# Nanobody design against an LprI-like domain protein

The target is a lysozyme inhibitor LprI-like N-terminal domain-containing protein from Pseudomonadota.

Target sequence: MIRTYLAAAFLALLPVPGLAQSCDGYTQLEMSFCAKDRWAVADDELNRLWRMVKPLADGQGHGAQLLQEQRDWLRRRDATCEPELSGGGSAAPMTYWFCMEEMTAARNTALRARLP

Starting nanobody, numbered sequentially like the target: QVQLQESGGGLVQAGGSLRLSCTASGRTSSTYVTGWFRQAPGKDREFVAAITWRRGLTDNAGSVKGRFTISRDNAKNTVYLQMNSLKPEDTAVYYCAADEFDGESGLWTPAYWGQGTQVTVSS

Predicted starting complex, target first:
């Protein structure tokens, strides 16, 4: 909910020229919200890709294997990124959400590879 | 525009090792993820591994987990695939691919592909 509305406001301020939605130059709190919104975009793409890839894999007889792979990835994402929160200080949420976004972006590349 | 050039392919005996390189010339901050894909004769292209440029976070296909390691060197704009314990079924053309982050849509799309490098693993 909050990330969706913040993402819309954030998109109105898209950086120029050619940079991805930059979180640079904000306070660490603002960068944490920005990073979470970037993750939310990647997570929405993950869900979009999953809705296409899983039925294809089911039809090919590989659906259960793909589901297990995705569950293993979710655990690895959390295990990789959750330690960023234990660092303390005001930067911890920001580094956590950037970690989450990057892990998700890499997985999206893997899922896209399964589409014709 | 980013341009990708693979190198390091060749013929290797089963059980051996090989390191592939992918130089991403002209990479900008919009190039977020770069990875490796492979295509064996008569098969669909398959994801192998991906790495993020900023934090170096990785994802590997299950079929190569524990045997292949992806890494990068930001100063050289180069991504590496270290392939150990190679098997004949790893024989394929290996492609490097990079994404483009679309700032307007907020979406990642694979936008650029290299020409591929042949890896042949003999038994």
């Amino acid at each position: 909910m909050i990330r969706t509305y913040l993402a819309a406001a954030f998109l109105a301020l898209l950086p120029v020229p050619g940079l991805a939605q930059s979180c640079d130059g904000y306070t660490q709190l603002e960068m944490s919200f920005c990073a979470k919104d970037r993750w939310a975009v990647a997570d929405d793409e993950l869900n979009r890709l999953w809705r296409m890839v899983k039925p294809l894999a089911d039809g090919q007889g590989h659906g259960a294997q793909l589901l297990q792979e995705q569950r293993d990835w979710l655990r690895r994402r959390d295990a990789t990124c959750e330690p960023e929160l234990s660092g303390g200080g005001s930067a911890a949420p920001m580094t956590y959400w950037f970690c989450m976004e990057e892990m998700t972006a890499a997985r999206n590349t893997a899922l896209r590879a399964r589409l014709p | 525009q980013v341009q990708l050039q693979e190198s390091g392919g060749g013929l290797v005996q089963a059980g051996g090792s090989l390191r592939l390189s992918c130089t991403a010339s002209g990479r900008t901050s919009s190039t977020y993820v770069t990875g490796w894909f492979r295509q064996a004769p008569g098969k669909d292209r398959e994801f192998v591994a991906a790495i993020t440029w900023r934090r170096g976070l990785t994802d590997n296909a299950g079929s190569v987990k524990g045997r292949f390691t992806i890494s990068r060197d930001n100063a050289k704009n180069t991504v590496y695939l270290q392939m150990n314990s190679l098997k004949p079924e790893d024989t394929a053309v290996y492609y490097c691919a990079a994404d483009e982050f679309d700032g307007e849509s907020g979406l990642w799309t694979p936008a650029y592909w290299g020409q591929g490098t042949q890896v042949t693993v003999s038994s």

All structures and binding effects here are computed rather than measured, and may be mistaken.

Trial 1. We begin with G103S in CDR3, and predicted affinity increases. The glycine grazes target Q21, while the serine grazes target A20. Such faint contacts explain little, though serine may steady the loop by being less flexible. This variant becomes the current lead.

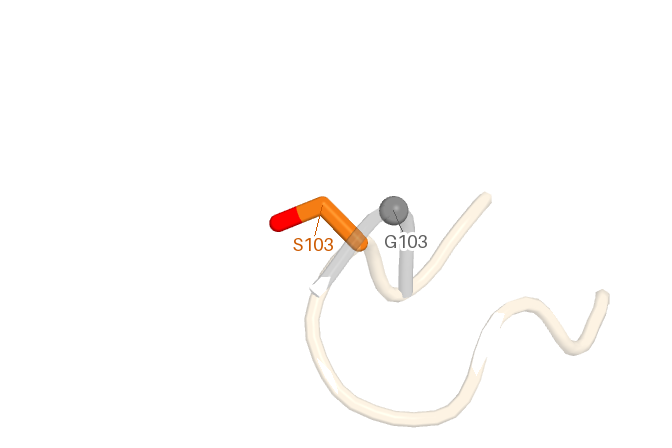
G103S, with no target residue near enough to draw; close-ups show old side chains in gray, new ones in orange and target residues in blue. Throughout, dashed lines are the polar contacts of just the one model drawn; the text follows the consensus of the predictions, so the two can differ.

Trial 2. With L57F+L107Y, computed binding goes down sharply. In the current lead, L57 of CDR2 rests against target C99 and M103, and L107 of CDR3 against target V41. The variant cannot be placed reliably on the target. Larger aromatic rings may crowd these nonpolar contacts, but we cannot separate the two mutations here.

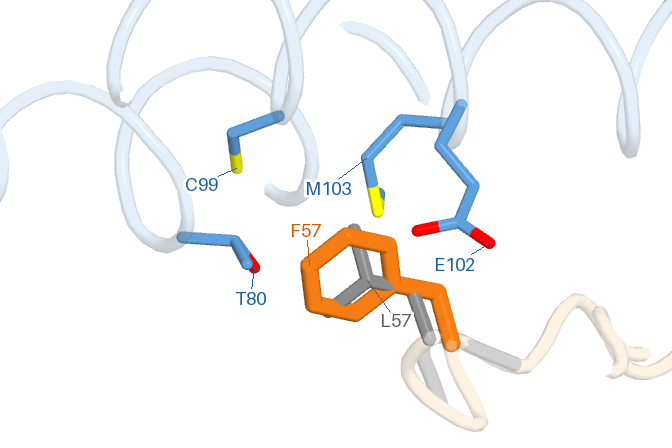
L57F, shown with target T80, C99, E102 and M103.

Trial 3. The CDR3 pair S105T+T109E is predicted to be deleterious. Binder position 105 picks up a faint contact with target V41, while position 109 gives up its own with target R112, so the glutamate finds no salt bridge. Framework F37 also leaves target T109. Either mutation could be responsible, and neither is kept.

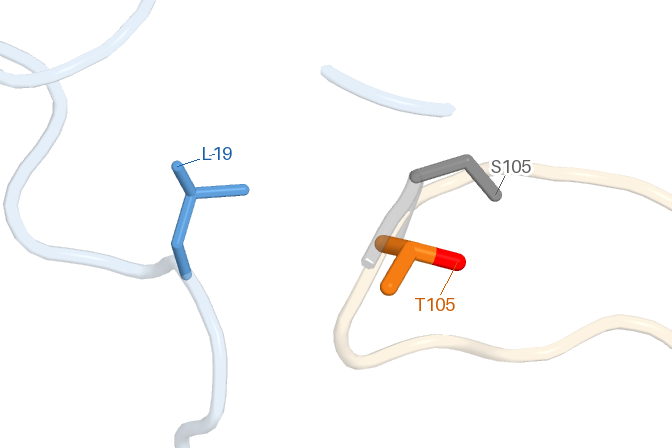
S105T, shown with target L19.

Trial 4. E104R+W108V, also in CDR3, is expected to give a stronger binder. Neither residue at 104 holds a steady target contact. The tryptophan only skims target R38, E101 and R112, whereas the valine sits against target A105 and hydrogen-bonds through its backbone to R112. Binder Y32 gains a hydrogen bond to target R38, and binder F101 now meets target Q21 and R38. A smaller side chain may let the loop settle closer, although the credit belongs to the pair. Both join the current lead.

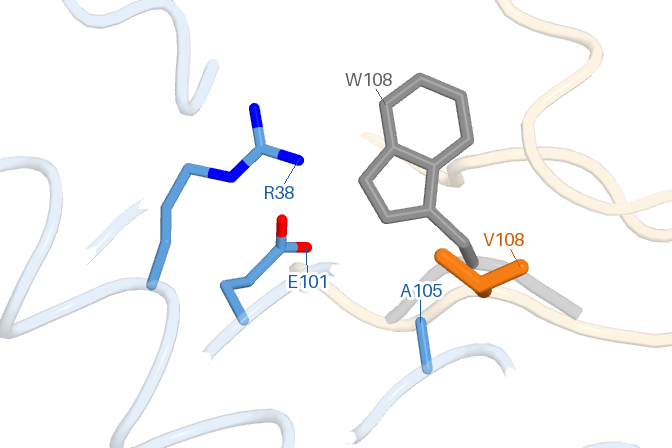
W108V, shown with target R38, E101 and A105.

Trial 5. L57F on its own is predicted to be very damaging. The ring retains leucine's contacts with target C99 and M103 and adds T80 and E102. Framework F47 reaches target A113, but binder Y32 loses touch with target E102. More contact is not necessarily a better fit: the ring may shift how the nanobody sits against the helices. Leucine stays.

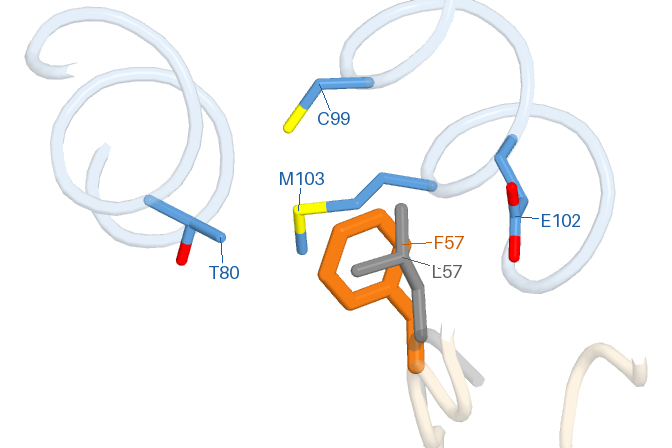
L57F, shown with target T80, C99, E102 and M103.

Trial 6. For T52I in CDR2, predicted affinity decreases steeply. The threonine lies against target E102 and hydrogen-bonds to it, and the variant has no dependable binding pose. Isoleucine is larger and lacks the hydroxyl, so it probably leaves that carboxylate facing a greasy neighbor.

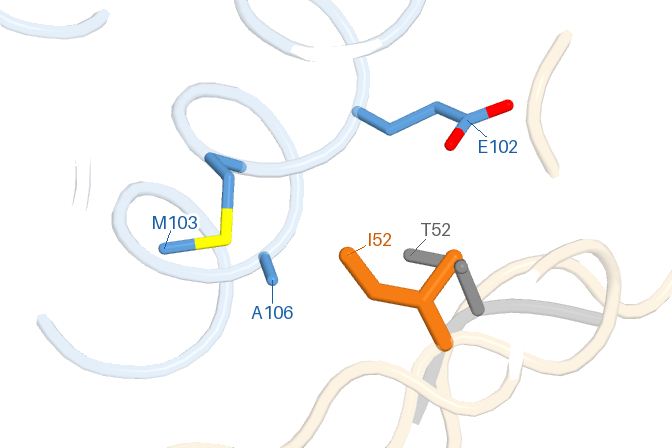
T52I, shown with target E102, M103 and A106.

Trial 7. Y32G+S103T is expected to make a much weaker binder. Y32 in CDR1 hydrogen-bonds to target R38 and E101 and covers E101, E102 and A105, while binder S103 only brushes target G18, A20 and Q21. The mutant's placement is uncertain. Removing the ring is the likelier cause, though the pair cannot establish that.

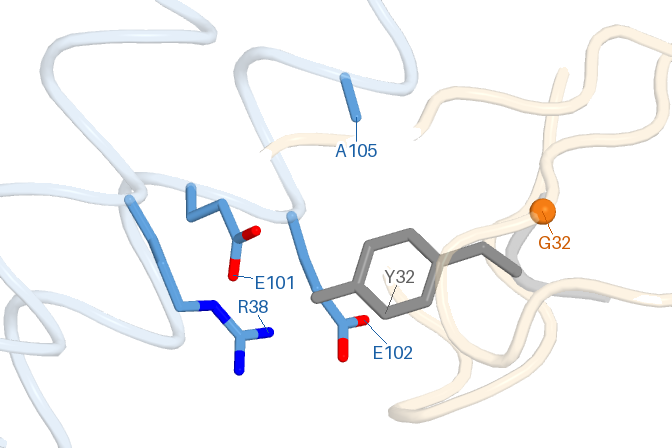
Y32G, shown with target R38, E101, E102 and A105.

Trial 8. Computed binding goes far down with F101L+L107F. These CDR3 residues both touch the target in the current lead, F101 at Q21 and R38, and L107 at V41 and E45. No convincing complex emerges afterward. Losing an aromatic face beside an arginine could matter, as could the added bulk at 107.

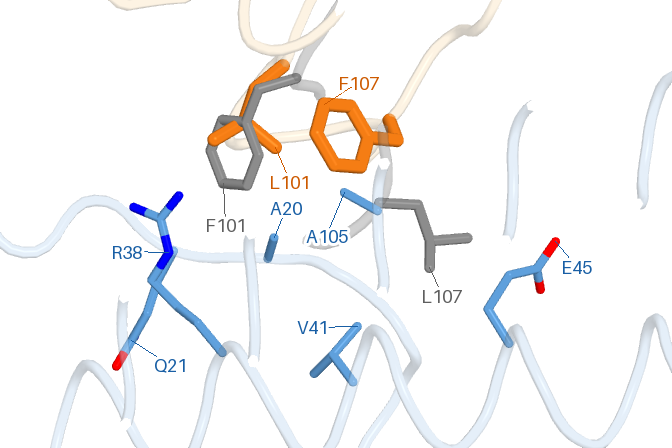
F101L+L107F, shown with target A20, Q21, R38, V41, E45 and A105.

Trial 9. Y32R is predicted to be strongly deleterious. An arginine might seem suited to target E101 and E102, which the tyrosine touches, yet the variant finds no settled pose. I infer that the site prefers a flat, neutral ring, and a positive charge may also be repelled by target R38.

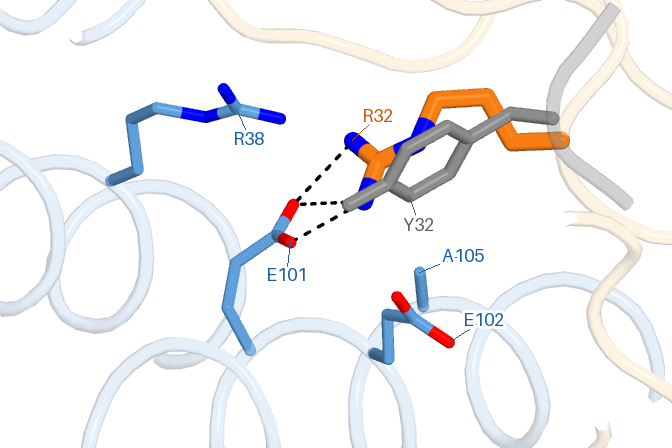
Y32R, shown with target R38, E101, E102 and A105.

Trial 10. Next comes R54Q+P110G, and predicted affinity decreases greatly. In CDR2, the glutamine trades arginine's slight contact with target E102 for a hydrogen bond to target Q21. In CDR3, the glycine loses proline's contact with target R112, which binder V108 now touches. Binder Y32 loses its bond to target R38, and binder F101 leaves Q21 and R38. A loosened CDR3 could explain this, but neither mutation is isolated.

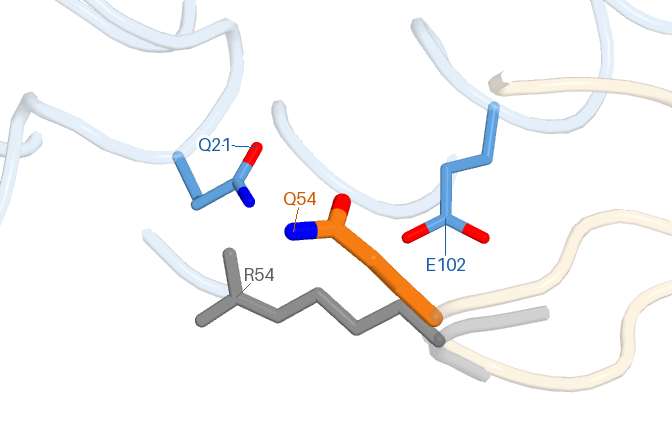
R54Q, shown with target Q21 and E102.

Trial 11. P110L alone is expected to yield a far weaker binder. The leucine leans on target T109 in place of R112. Binder D99 loses its hydrogen bond to that threonine, and binder F101 parts from target Q21. Since both replacements at 110 come with losses elsewhere in CDR3, proline's rigidity probably helps shape the loop.

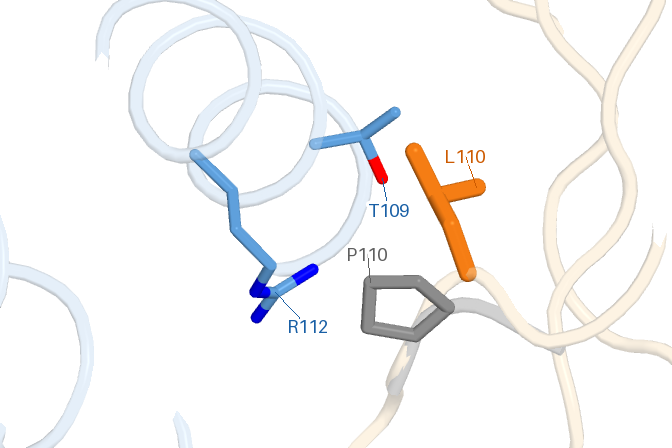
P110L, shown with target T109 and R112.

Trial 12. S105V in CDR3 is predicted to be highly damaging. The serine just reaches target V41, and the valine makes no lasting contact. That small difference does not account for so large an effect, though the hydroxyl may matter to the loop itself.

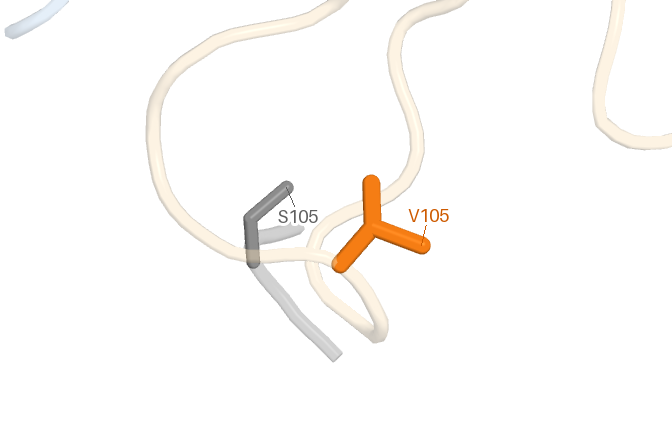
S105V, with no target residue near enough to draw.

Trial 13. With R104S, computed binding goes down substantially. Neither side chain steadily touches the target, but binder F101 loses contact with target Q21. The arginine may act indirectly, through loop shape or overall charge, and it stays in the current lead.

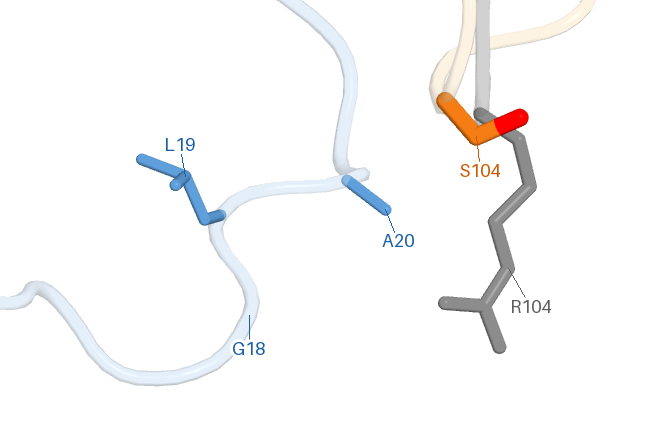
R104S, shown with target G18, L19 and A20.

Trial 14. D59T+L107E is predicted to be severely deleterious. D59 in CDR2 forms salt bridges with target R76 and R107, while binder L107 lies against target V41 and E45. The variant cannot be positioned with confidence. Threonine removes the charge that complements the arginines, and glutamate puts an acid near E45, so either could be costly.

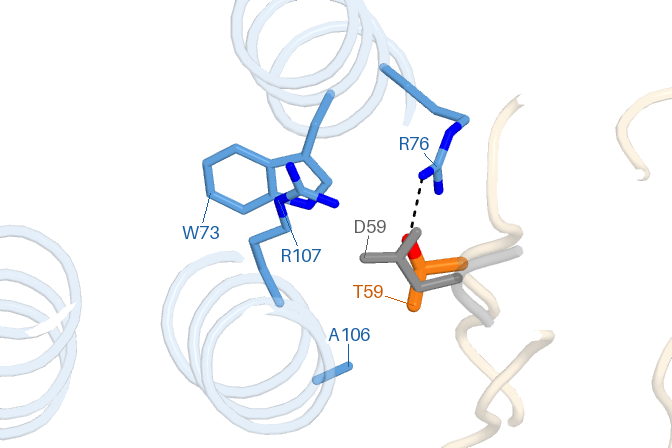
D59T, shown with target W73, R76, A106 and R107.

Trial 15. For T52N, predicted affinity decreases sharply. Asparagine can donate hydrogen bonds, as threonine does to target E102, yet no reliable pose results. Taken with T52I, this suggests that polarity alone is insufficient and that the site needs a compact side chain with a well-placed hydroxyl.

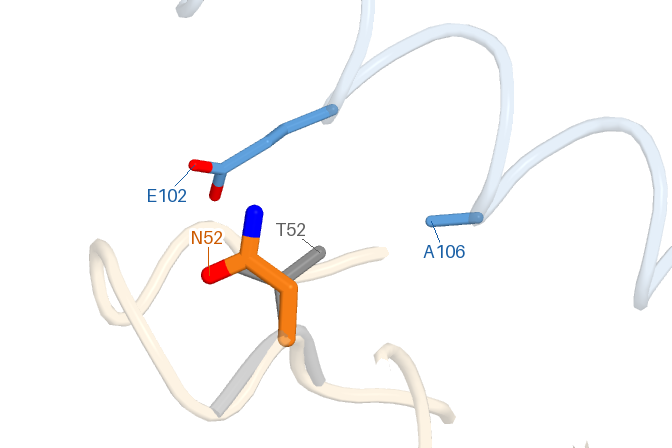
T52N laid onto the earlier design's pose, shown with target E102 and A106.

Trial 16. D99E in CDR3 is predicted to be beneficial. Glutamate preserves the hydrogen bond to target T109 and the salt bridge with target R112, and its longer chain also nestles against T109. In CDR2, A50, R55 and L57 gain contact with target T109, F98 and E102, respectively. In CDR1, Y32 loses its links to target R38 and E102, and V33 leaves target A106. The extra reach seems to allow a better seating, and this becomes the current lead.

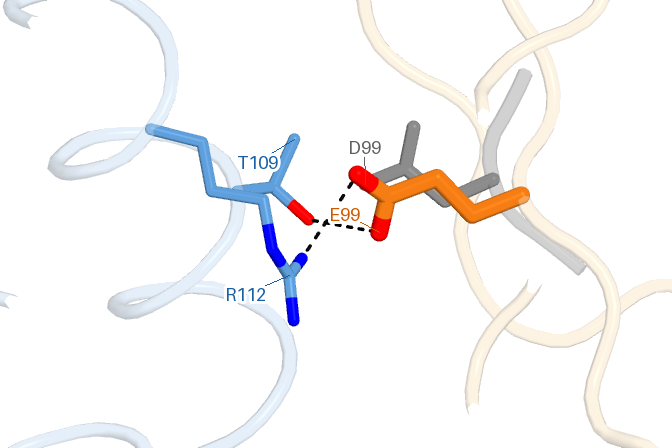
D99E, shown with target T109 and R112.

Trial 17. L107Y by itself is predicted to be neutral. In the current lead the leucine no longer holds a steady target contact, and neither does the tyrosine. This fits L57F being the main problem in trial 2, although the background has changed since. We keep leucine.

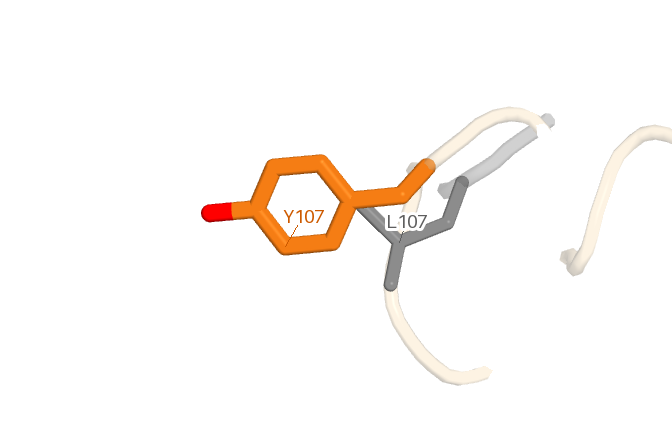
L107Y, with no target residue near enough to draw.

Trial 18. Y32F+S105T is predicted to be tolerated, with computed binding about unchanged. Phenylalanine loses the hydrogen bond to target E101 but still covers E101 and A105, and adds E102. The threonine grazes target V41. Binder R54, R55 and L107 gain contacts, while V33 and L57 lose some. The ring at 32 appears to matter more than its hydroxyl, unless the mutations offset each other. Neither is kept.

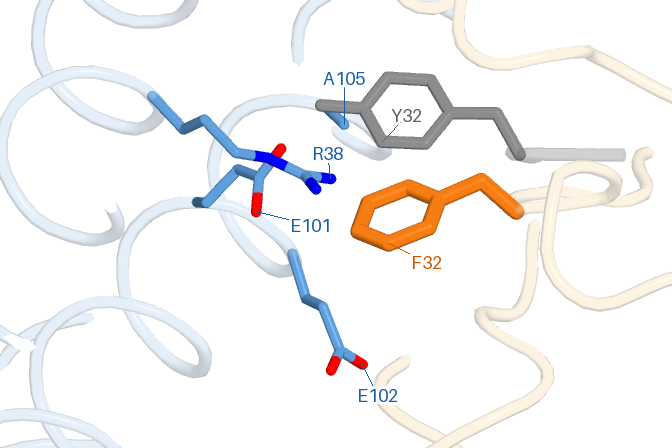
Y32F, shown with target R38, E101, E102 and A105.

The best design overall comes from trial 16 and carries D99E+G103S+E104R+W108V, all in CDR3. It has a confidently modelled interface and is expected to be a much stronger binder than the starting nanobody.

Final sequence: QVQLQESGGGLVQAGGSLRLSCTASGRTSSTYVTGWFRQAPGKDREFVAAITWRRGLTDNAGSVKGRFTISRDNAKNTVYLQMNSLKPEDTAVYYCAAEEFDSRSGLVTPAYWGQGTQVTVSS

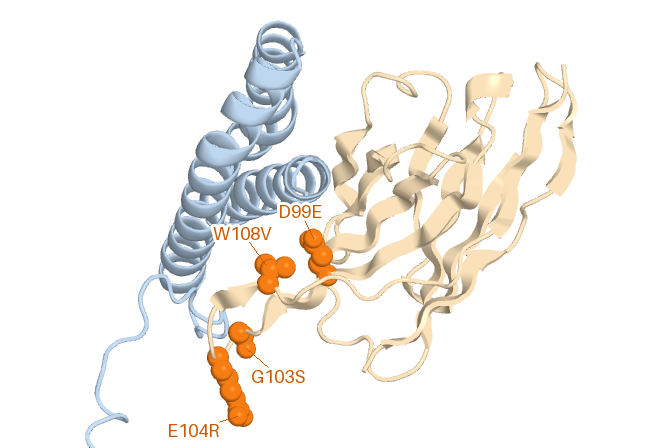
The final complex, with the target pale blue, the binder pale orange and the side chains that differ from the start as orange spheres.

So what does this target want? The predictions favor a binder that covers its helical face and pairs with the charges there. In CDR1, that means an aromatic ring at 32 over target E101 and A105. In CDR2, it means threonine at 52 bonded to target E102 and leucine at 57 against target C99 and M103. Aspartate at 59 complements target R76 and R107, though it is never changed alone. The backbone at binder R55 and T58 bonds to target E102 and R76, respectively, and framework F37 and F47 cover target A113 and A110.

In CDR3, the predictions favor glutamate at 99 for target T109 and R112 and, less certainly, phenylalanine at 101 against target R38. They also favor S103, R104 together with V108, and P110, which may work mostly through loop shape. They argue against phenylalanine at 57, isoleucine or asparagine at 52, arginine at 32, serine at 104, valine at 105 and leucine at 110. Even loop residues with little target contact deserve care, because changing them can carry a large predicted cost.